# Fitting an antibody to a Roadblock/LC7 domain protein

Our target was a Roadblock/LC7 domain protein from Thermaceae. Its site combined helices, loops and strands into a largely hydrophobic surface dotted with charges.

Target sequence: MKHELDRILQTLCQALPEATGAVVASSEGLVVASYPEDLEPTRVAVMAALAHELGQRVASTLSQGNFHEATVCGEQGCVSLYSIDGGVLLAVQLPAGVNLGLVHLEARSSAYRIRQALRPSSPGF

Starting antibody Fv: VH: QVQLQESGPGLVKPSETLSLTCSVSGGSIRSHSWTWIRQPPGKGLEWVGYILLGGFPKYNPSLKSRITISVAPSKNHFSLELTSMTAADTAVYYCARLVVRLFQSEHYWGQGTLVTVSS VL: DIVMTQSPVSLPVTPGEPASISCNSSQSFNDSDALTALDWYLQKPGQSPKLMIYLVFFQAFGVPDRFSGSGSGTDFTLKISRVEAEDVGVYYCMQFLQNLYTFGPGTRVDIK

A model of the two together, with the target as the first chain:
């Protein structure tokens, strides 16, 4: 399971060579998987969980339904967040000037693959 | 709300394996993270490890070769095994659910169970 | 390896007086404005630890307003504006970093 997530994140970062990192995190801010190996993923995971909590509050308050995704941009780059099933998030770190349309396309595809990899084949998961 | 209860032996011989179980109510063991923390008598708290989403354990590096944390989903339990016990491992062992949230953080702890390592 | 320290080790207090406890992490982020996953716990005698402050600044549910947290970088402080008898116990800071939880060694607060 962990090896499959590592491969998915590696493939994502290969498809998005400008990405500086990718993290699969729980909605509580714990790291499930990250890429590349030298990325310190903890701050990304914690910030992703907090941004998701705020995003869910916004979506619920404004009658927009469940949180799907959000992008937070500063002067030096962006972090894009994608909801995965079961309280899991994909976070992608990006430099300034990246084509966000391509990021969304690749990240949503990766989010789907992560969701499939996390689904159990039997009852109780 | 979430309730946690440790169970297991109170006495373990040196070199044997400790096996503890935490029963969970008010939440699914397949969701969230579930944590073991220990406290030697008269000393501070030490994180042992957690299991995330029922399948992703993480262990304290100082203990990692001796730790196994696993889930029993049908009983909604998670477990700690700690091998090669010594007197230094005598402690109160807690299971916990540590939840960090922006608007409201909630942490749930078991009562703790004392494990003594003695010949 | 992250090493957490706390000072003082023991803090005798008189009820009604303020108290201050420091926590220091060996790991620096070089970003003074970064939000840090640093929590404060109180373990009252004979009880399990209880979350008091999370993310450096925020009071956990049910925690009285006299408790506050501050700090940035590697240095963090828990303050009690007016100590009450129920505040006796051992206070621990805890940092989540490098996908690990690390506790400080604790500060014992007792009434004189």
């Amino acid at each position: 399971m962990k090896h499959e997530l590592d491969r998915i994140l590696q493939t994502l970062c290969q498809a998005l060579p400008e990405a500086t990192g990718a993290v699969v995190a729980s909605s509580e801010g714990l790291v499930v998987a990250s890429y590349p190996e030298d990325l310190e993923p903890t701050r990304v995971a914690v910030m992703a969980a907090l941004a998701h909590e705020l995003g869910q509050r916004v979506a619920s308050t404004l009658s927009q339904g469940n949180f799907h995704e959000a992008t937070v941009c500063g002067e030096q780059g962006c972090v894009s967040l994608y909801s995965i099933d079961g309280g899991v998030l994909l976070a992608v770190q990006l430099p300034a000037g990246v084509n966000l349309g391509l990021v969304h396309l690749e990240a949503r595809s990766s989010a789907y693959r992560i969701r499939q990899a996390l689904r159990p084949s039997s009852p109780g998961f | 709300q979430v309730q946690l209860q440790e169970s297991g032996p109170g006495l373990v011989k040196p070199s044997e394996t400790l096996s503890l179980t935490c029963s969970v109510s008010g939440g699914s063991i397949r969701s969230h993270s579930w944590t073991w923390i220990r406290q030697p008598p008269g000393k501070g708290l030490e994180w042992v490890g957690y299991i995330l989403l029922g399948g992703f354990p993480k262990y304290n590096p100082s203990l990692k070769s001796r730790i196994t944390i696993s889930v029993a989903p049908s009983k909604n339990h998670f477990s700690l095994e700690l091998t090669s016990m010594t007197a230094a491992d005598t402690a109160v062992y807690y299971c916990a659910r540590l939840v960090v949230r922006l608007f409201q953080s909630e942490h749930y702890w078991g009562q703790g169970t004392l494990v003594t390592v003695s010949s | 390896d992250i090493v957490m320290t706390q000072s003082p080790v023991s803090l005798p207090v008189t009820p009604g007086e303020p108290a201050s406890i420091s926590c220091n992490s060996s790991q620096s982020f070089n970003d003074s404005d970064a939000l840090t996953a640093l929590d404060w716990y109180l373990q009252k005698p004979g009880q399990s630890p209880k979350l008091m402050i999370y993310l450096v600044f925020f009071q956990a549910f049910g925690v009285p307003d006299r408790f506050s947290g501050s700090g940035s970088g590697t240095d963090f402080t828990l303050k009690i504006s007016r100590v009450e008898a129920e505040d006796v116990g051992v206070y621990y800071c805890m940092q989540f970093l490098q996908n690990l939880y690390t506790f400080g060694p604790g500060t014992r607060v007792d009434i004189k």

Let's get our bearings, numbering each chain sequentially rather than by antibody convention. One stretch of the target presented Glu28, Leu30 and Val32, while a helical face carried Arg43, Val46, Leu50 and Glu53. Every structure and outcome here was computed, and binding was never measured. Each trial began from the best design so far, which I'll call the working design.

## 1. Heavy-chain Y50F/F56L/R101Y

In the starting heavy chain, Tyr50 touched target Leu30, Phe56 covered target Met1, Leu5, Val32 and Leu118, and Arg101 met target Glu53. Compared with that design, these mutations were predicted to reduce affinity greatly. No reliable binding arrangement emerged, so contacts could not tell us why.

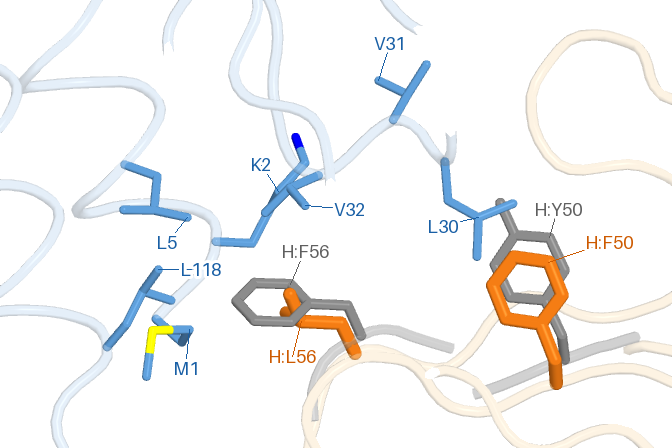
Heavy-chain F56L/Y50F, with old side chains gray and new ones orange, near target Leu5, Leu30 and Val32 in blue. Here and below, any dashes link polar atoms that lie close in one sampled model; the description keeps to bonds found in a majority of the models.

## 2. Heavy-chain L53D and light-chain A37S/Y101F

The original residues rested against target Val88, Val46 and Leu30, respectively. The predicted effect on binding was strongly negative. The antibody's placement became uncertain; putting charged or polar groups beside valines may have been costly.

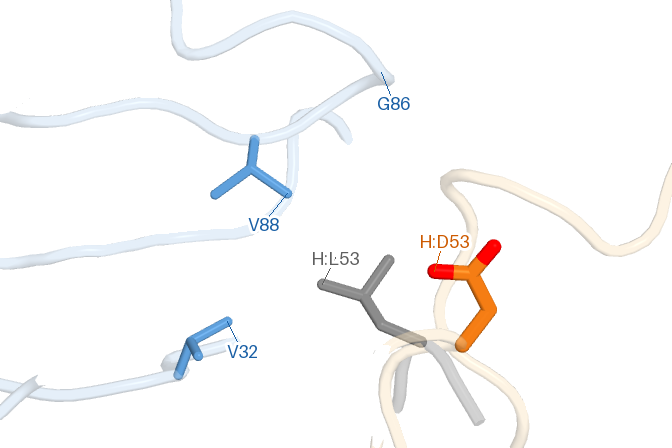
Heavy-chain L53D near target Val32 and Val88.

## 3. Heavy-chain S33Y/L102I and light-chain L35I

Heavy-chain Ser33 grazed target Glu28 and Leu30. Heavy-chain Leu102 touched target Leu50 and made a backbone hydrogen bond to target Glu53, while light-chain Leu35 met target Met47. With these mutations, the target was expected to be held far more weakly. Without a dependable structure, crowding by the tyrosine remained only a guess.

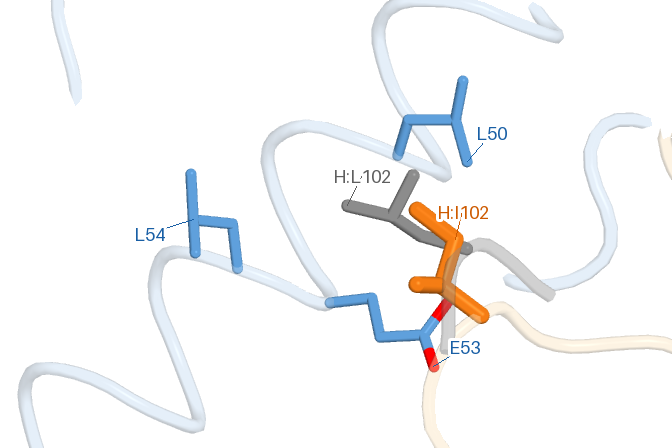
Heavy-chain L102I near target Leu50, Glu53 and Leu54.

## 4. Heavy-chain F56V and light-chain D31E/L35Y

Heavy-chain Phe56 had covered its hydrophobic patch, light-chain Asp31 had formed a salt bridge with target Arg43, and light-chain Leu35 had touched target Met47. The computed verdict: probable severe impairment. The complex was unresolved, though valine may have been too small for the patch.

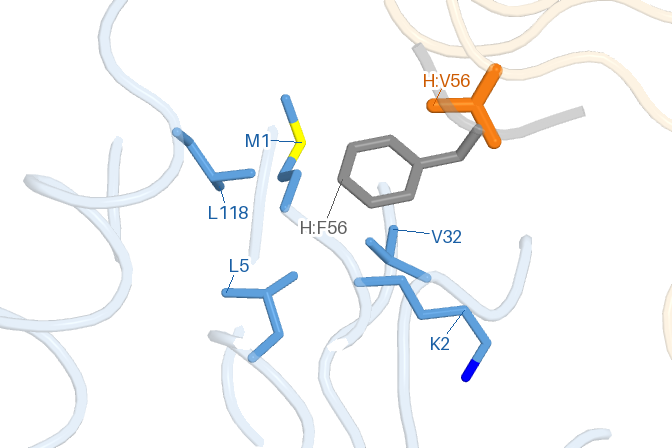
Heavy-chain F56V near target Leu5, Val32 and Leu118.

## 5. Heavy-chain F103E and light-chain F96H/Q98H

Heavy-chain Phe103 lay against target Glu53 and Leu54. In the light chain, Phe96 touched target Leu30, Thr42 and Val46, and Gln98 made backbone hydrogen bonds to target Glu40 and Thr42. With the working design as baseline, the mutations lowered predicted affinity.

Heavy-chain Glu103 traded the old contacts for a salt bridge to target Arg57. Light-chain His98 kept its partners, but light-chain His96 had no lasting contact. The new bridge apparently could not repay the lost hydrophobic packing.

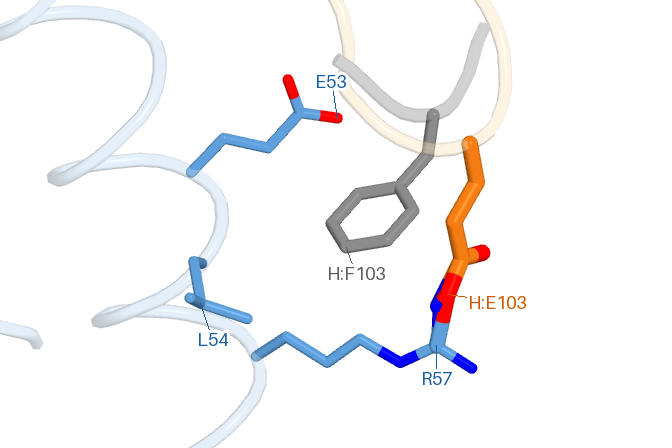
Heavy-chain F103E near target Glu53, Leu54 and Arg57.

## 6. Heavy-chain R30H/L53M and light-chain L55W

Heavy-chain Arg30 had no stable target partner, heavy-chain Leu53 touched target Val88, and light-chain Leu55 touched target Leu50. This set was predicted to reduce affinity. Yet the methionine added target Val32, the tryptophan retained target Leu50, and light-chain Asp33 gained a salt bridge to target Arg43. The contacts did not explain the decline.

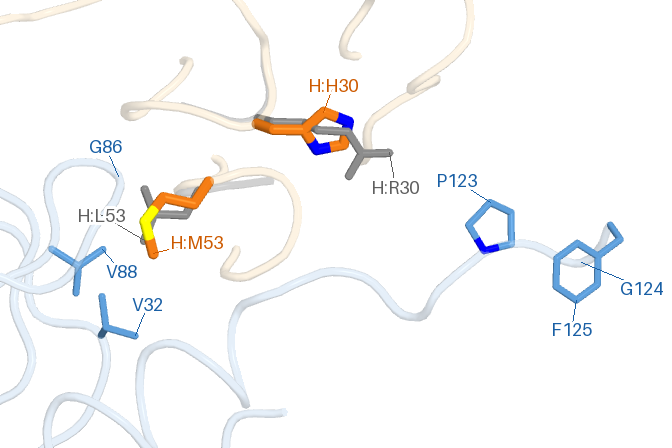
Heavy-chain L53M/R30H with target Val32, Val88 and Phe125.

## 7. Heavy-chain S33W/F56W/F103W

Here tryptophans replaced the serine brushing target Glu28 and Leu30, the phenylalanine over the target's Leu5 patch, and the phenylalanine on target Glu53 and Leu54. The modelled effect on binding was sharply negative. No trustworthy fit appeared, perhaps because the rings demanded too much room.

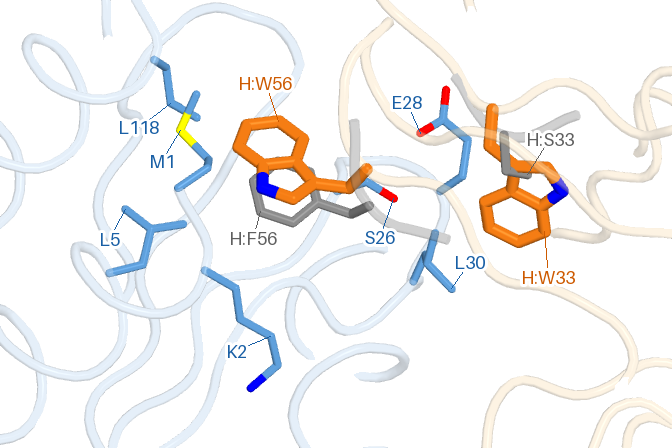
Heavy-chain F56W/S33W near target Leu5, Glu28 and Leu30.

## 8. Light-chain L35G/F96D/N99F

In the light chain, Leu35 touched target Met47, Phe96 lay between target Leu30 and Val46, and Asn99 engaged target Val31 and Thr42. Were these mutations adopted, the predicted hold would be much weaker. The new contacts were uncertain, but stripping hydrophobic side chains and introducing charge plausibly hurt.

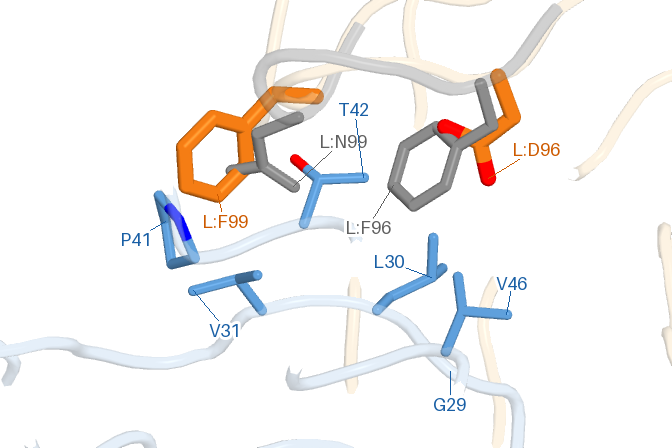
Light-chain N99F/F96D near target Leu30, Val31 and Thr42.

## 9. Heavy-chain Y50V/V99A and light-chain L97V

Heavy-chain Tyr50 leaned on target Leu30, heavy-chain Val99 skimmed target Glu28, and light-chain Leu97 skimmed target Glu40 and Thr42. The prediction for binding: probable major impairment. The antibody could not be placed reliably. All three side chains shrank, possibly removing support from the binding loops.

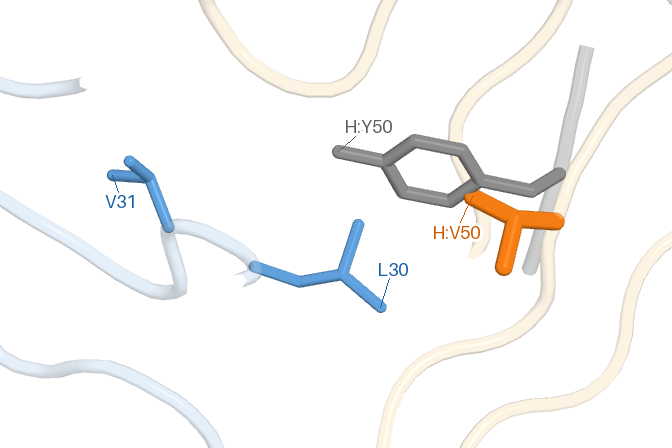
Heavy-chain Y50V near target Leu30 and Val31.

## 10. Heavy-chain F56R/F103I and light-chain L97S

Recall that these phenylalanines covered the target's Leu5 patch and its Glu53 and Leu54, while the leucine only brushed target Glu40 and Thr42. Against the working design, still our starting sequence, predicted affinity fell steeply. No convincing complex formed, although arginine seemed a poor match for a greasy patch bordered by target Lys2.

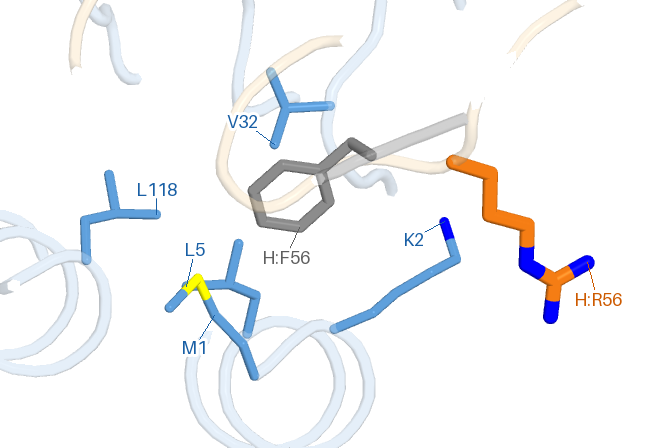
Heavy-chain F56R near target Lys2, Leu5 and Leu118.

## 11. Light-chain F96L

This phenylalanine had pressed against target Leu30, Thr42 and Val46. Leucine was predicted to enhance affinity, and it entered the working design.

It retained target Leu30 and Thr42 but released target Val46. Elsewhere, heavy-chain Val100 gained a backbone-to-backbone hydrogen bond with target Glu28, and heavy-chain Arg101 gained a salt bridge to target Glu53, despite approaching the like-charged target Arg57. A smaller side chain may have let the antibody settle better while staying hydrophobic, unlike the earlier histidine and aspartate.

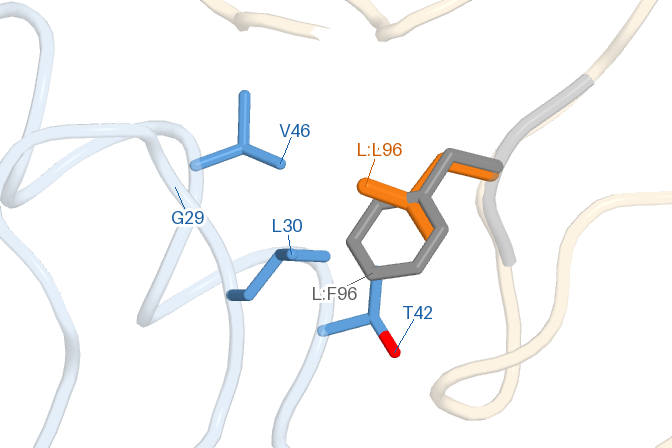
Light-chain F96L near target Leu30, Thr42 and Val46.

## 12. Heavy-chain L52T/G54Y and light-chain F29Y

Heavy-chain Leu52 touched target Leu30 and Val32, heavy-chain Gly54 had no regular partner, and light-chain Phe29 now only grazed target Arg43. The computed effect on binding was positive, and all three mutations were carried forward.

Heavy-chain Thr52 kept the leucine's partners. Heavy-chain Tyr54 hydrogen-bonded to target Asp85 and lay against target Val88 and Leu118. Light-chain Tyr29 covered target Arg43, Val46 and Met47, with a backbone hydrogen bond to the arginine. Meanwhile, target Glu28 lost its salt bridge to heavy-chain Arg97 but gained a hydrogen bond from heavy-chain Ser33. Broader coverage probably helped, though no mutation was tested alone.

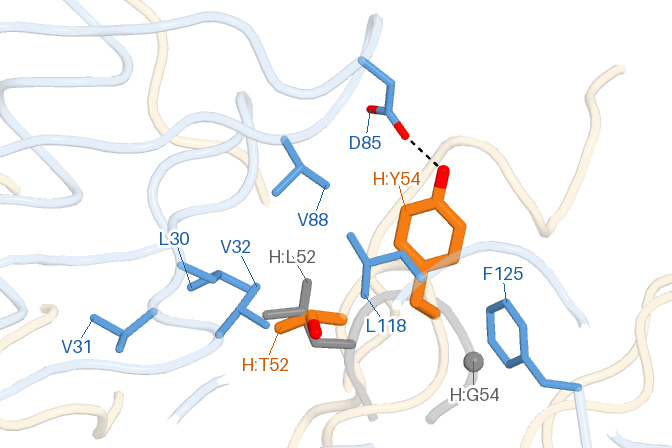
Heavy-chain L52T/G54Y near target Val32, Asp85 and Val88.

## 13. Heavy-chain F56M/V100I and light-chain Q98M

Heavy-chain Phe56 now touched target Lys2 as well as its original patch. Heavy-chain Val100 engaged target Glu28 and Val46, and light-chain Gln98 engaged target Glu40 and Thr42. With these mutations, the target was expected to be held far more loosely.

The latter two positions kept their contacts, but heavy-chain Met56 lost target Met1 and Leu118. The salt bridge to target Glu53 also disappeared, as did some light-chain contacts with target Arg43 and Val46. Losing the aromatic ring was a plausible contributor.

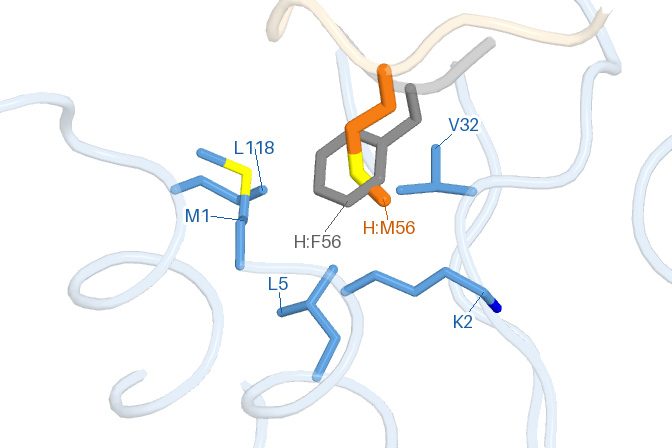
Heavy-chain F56M near target Met1, Leu5 and Leu118.

## 14. Heavy-chain V99T and light-chain L35I/L100R

Heavy-chain Val99 rested on target Glu28, light-chain Leu35 brushed target Met47 and Leu50, and light-chain Leu100 made no persistent contact. The computed verdict: probable improvement, so all three joined the working design.

Their own contacts were unchanged. However, heavy-chain Val100 gained target Gly29 and Leu50, and light-chain Leu97 gained target Glu40. The benefit may have been indirect, through adjustments of the loops.

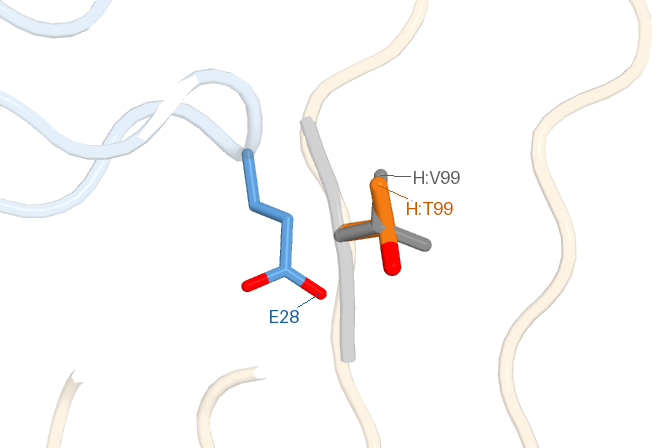
Heavy-chain V99T beside target Glu28.

## 15. Heavy-chain T52F

This threonine sat against target Leu30 and Val32. Relative to the working design, phenylalanine greatly lowered predicted affinity.

The ring kept target Val32 but left target Leu30 for Ser26 and Val88. Now notice the neighbours: heavy-chain Leu53 lost target Gly87 and Val88, and heavy-chain Tyr54 lost its hydrogen bond to target Asp85. A position that had accommodated leucine and threonine apparently could not fit this ring without disturbing the loop.

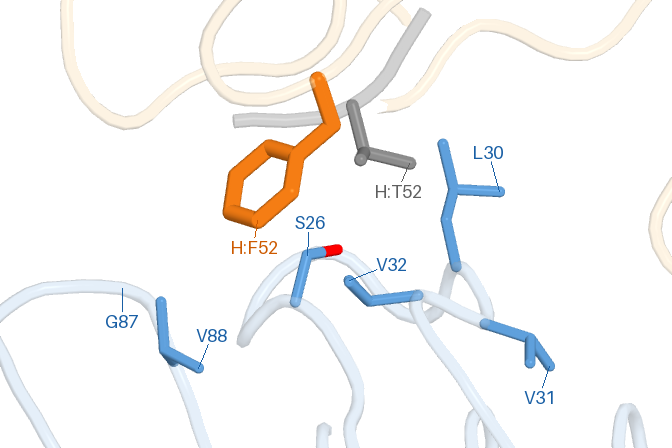
Heavy-chain T52F near target Ser26, Val32 and Val88.

## 16. Heavy-chain R30S and light-chain A34G/A37V

Of the original residues, only light-chain Ala37 consistently touched the target, at Val46. The mutations were predicted to roughly preserve affinity and were not retained. The new valine kept that contact while heavy-chain Val100 lost its own with target Val46, suggesting little net gain from the extra bulk.

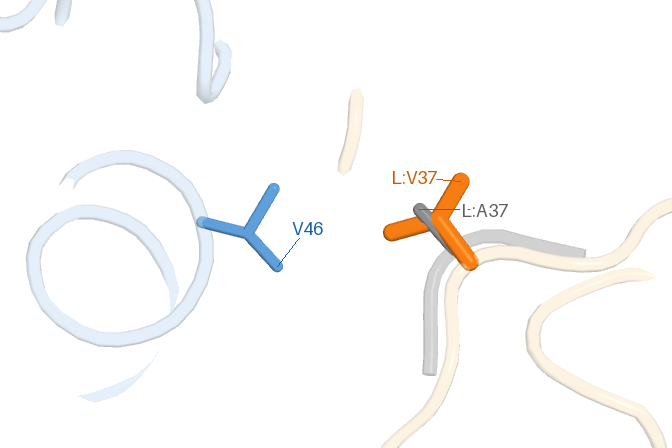
Light-chain A37V beside target Val46.

## What this target wanted

The best design came from trial 14 and was predicted to bind far better than the start. It carried heavy-chain L52T/G54Y/V99T and light-chain F29Y/L35I/F96L/L100R.

Final sequence: VH: QVQLQESGPGLVKPSETLSLTCSVSGGSIRSHSWTWIRQPPGKGLEWVGYITLYGFPKYNPSLKSRITISVAPSKNHFSLELTSMTAADTAVYYCARLTVRLFQSEHYWGQGTLVTVSS VL: DIVMTQSPVSLPVTPGEPASISCNSSQSYNDSDAITALDWYLQKPGQSPKLMIYLVFFQAFGVPDRFSGSGSGTDFTLKISRVEAEDVGVYYCMQLLQNRYTFGPGTRVDIK

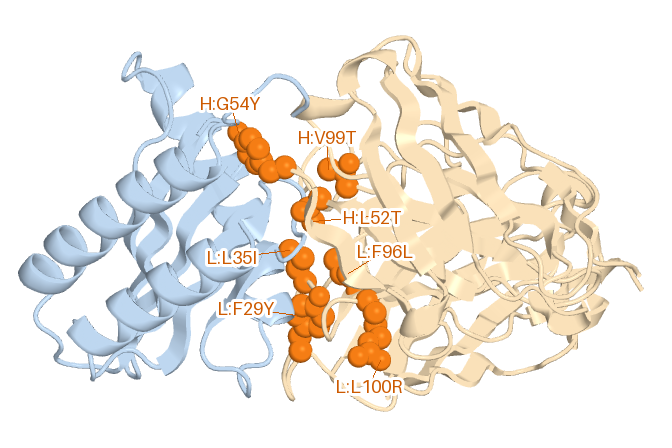
The final complex, with the target pale blue, the binder pale orange and side chains differing from the start as orange spheres.

So what should you take away? The predictions favored well-sized hydrophobic groups around target Leu30: leucine at light-chain 96, alongside heavy-chain Tyr50 and light-chain Tyr101, with a compact residue at heavy-chain 52. They favored aromatic coverage from heavy-chain Tyr54, Phe56 and Phe103 and light-chain Tyr29. Polar contacts completed the preferred interface, joining heavy-chain Ser33 and Val100 to target Glu28, heavy-chain Arg101 to target Glu53, and light-chain Gln98 and Asn99 to target Thr42.

The predictions argued against phenylalanine at heavy-chain 52. They also discouraged replacing heavy-chain Phe56 or putting charge on hydrophobic patches, although those changes always came with other mutations. Above all, they favored side chains that fitted without dislodging their neighbours.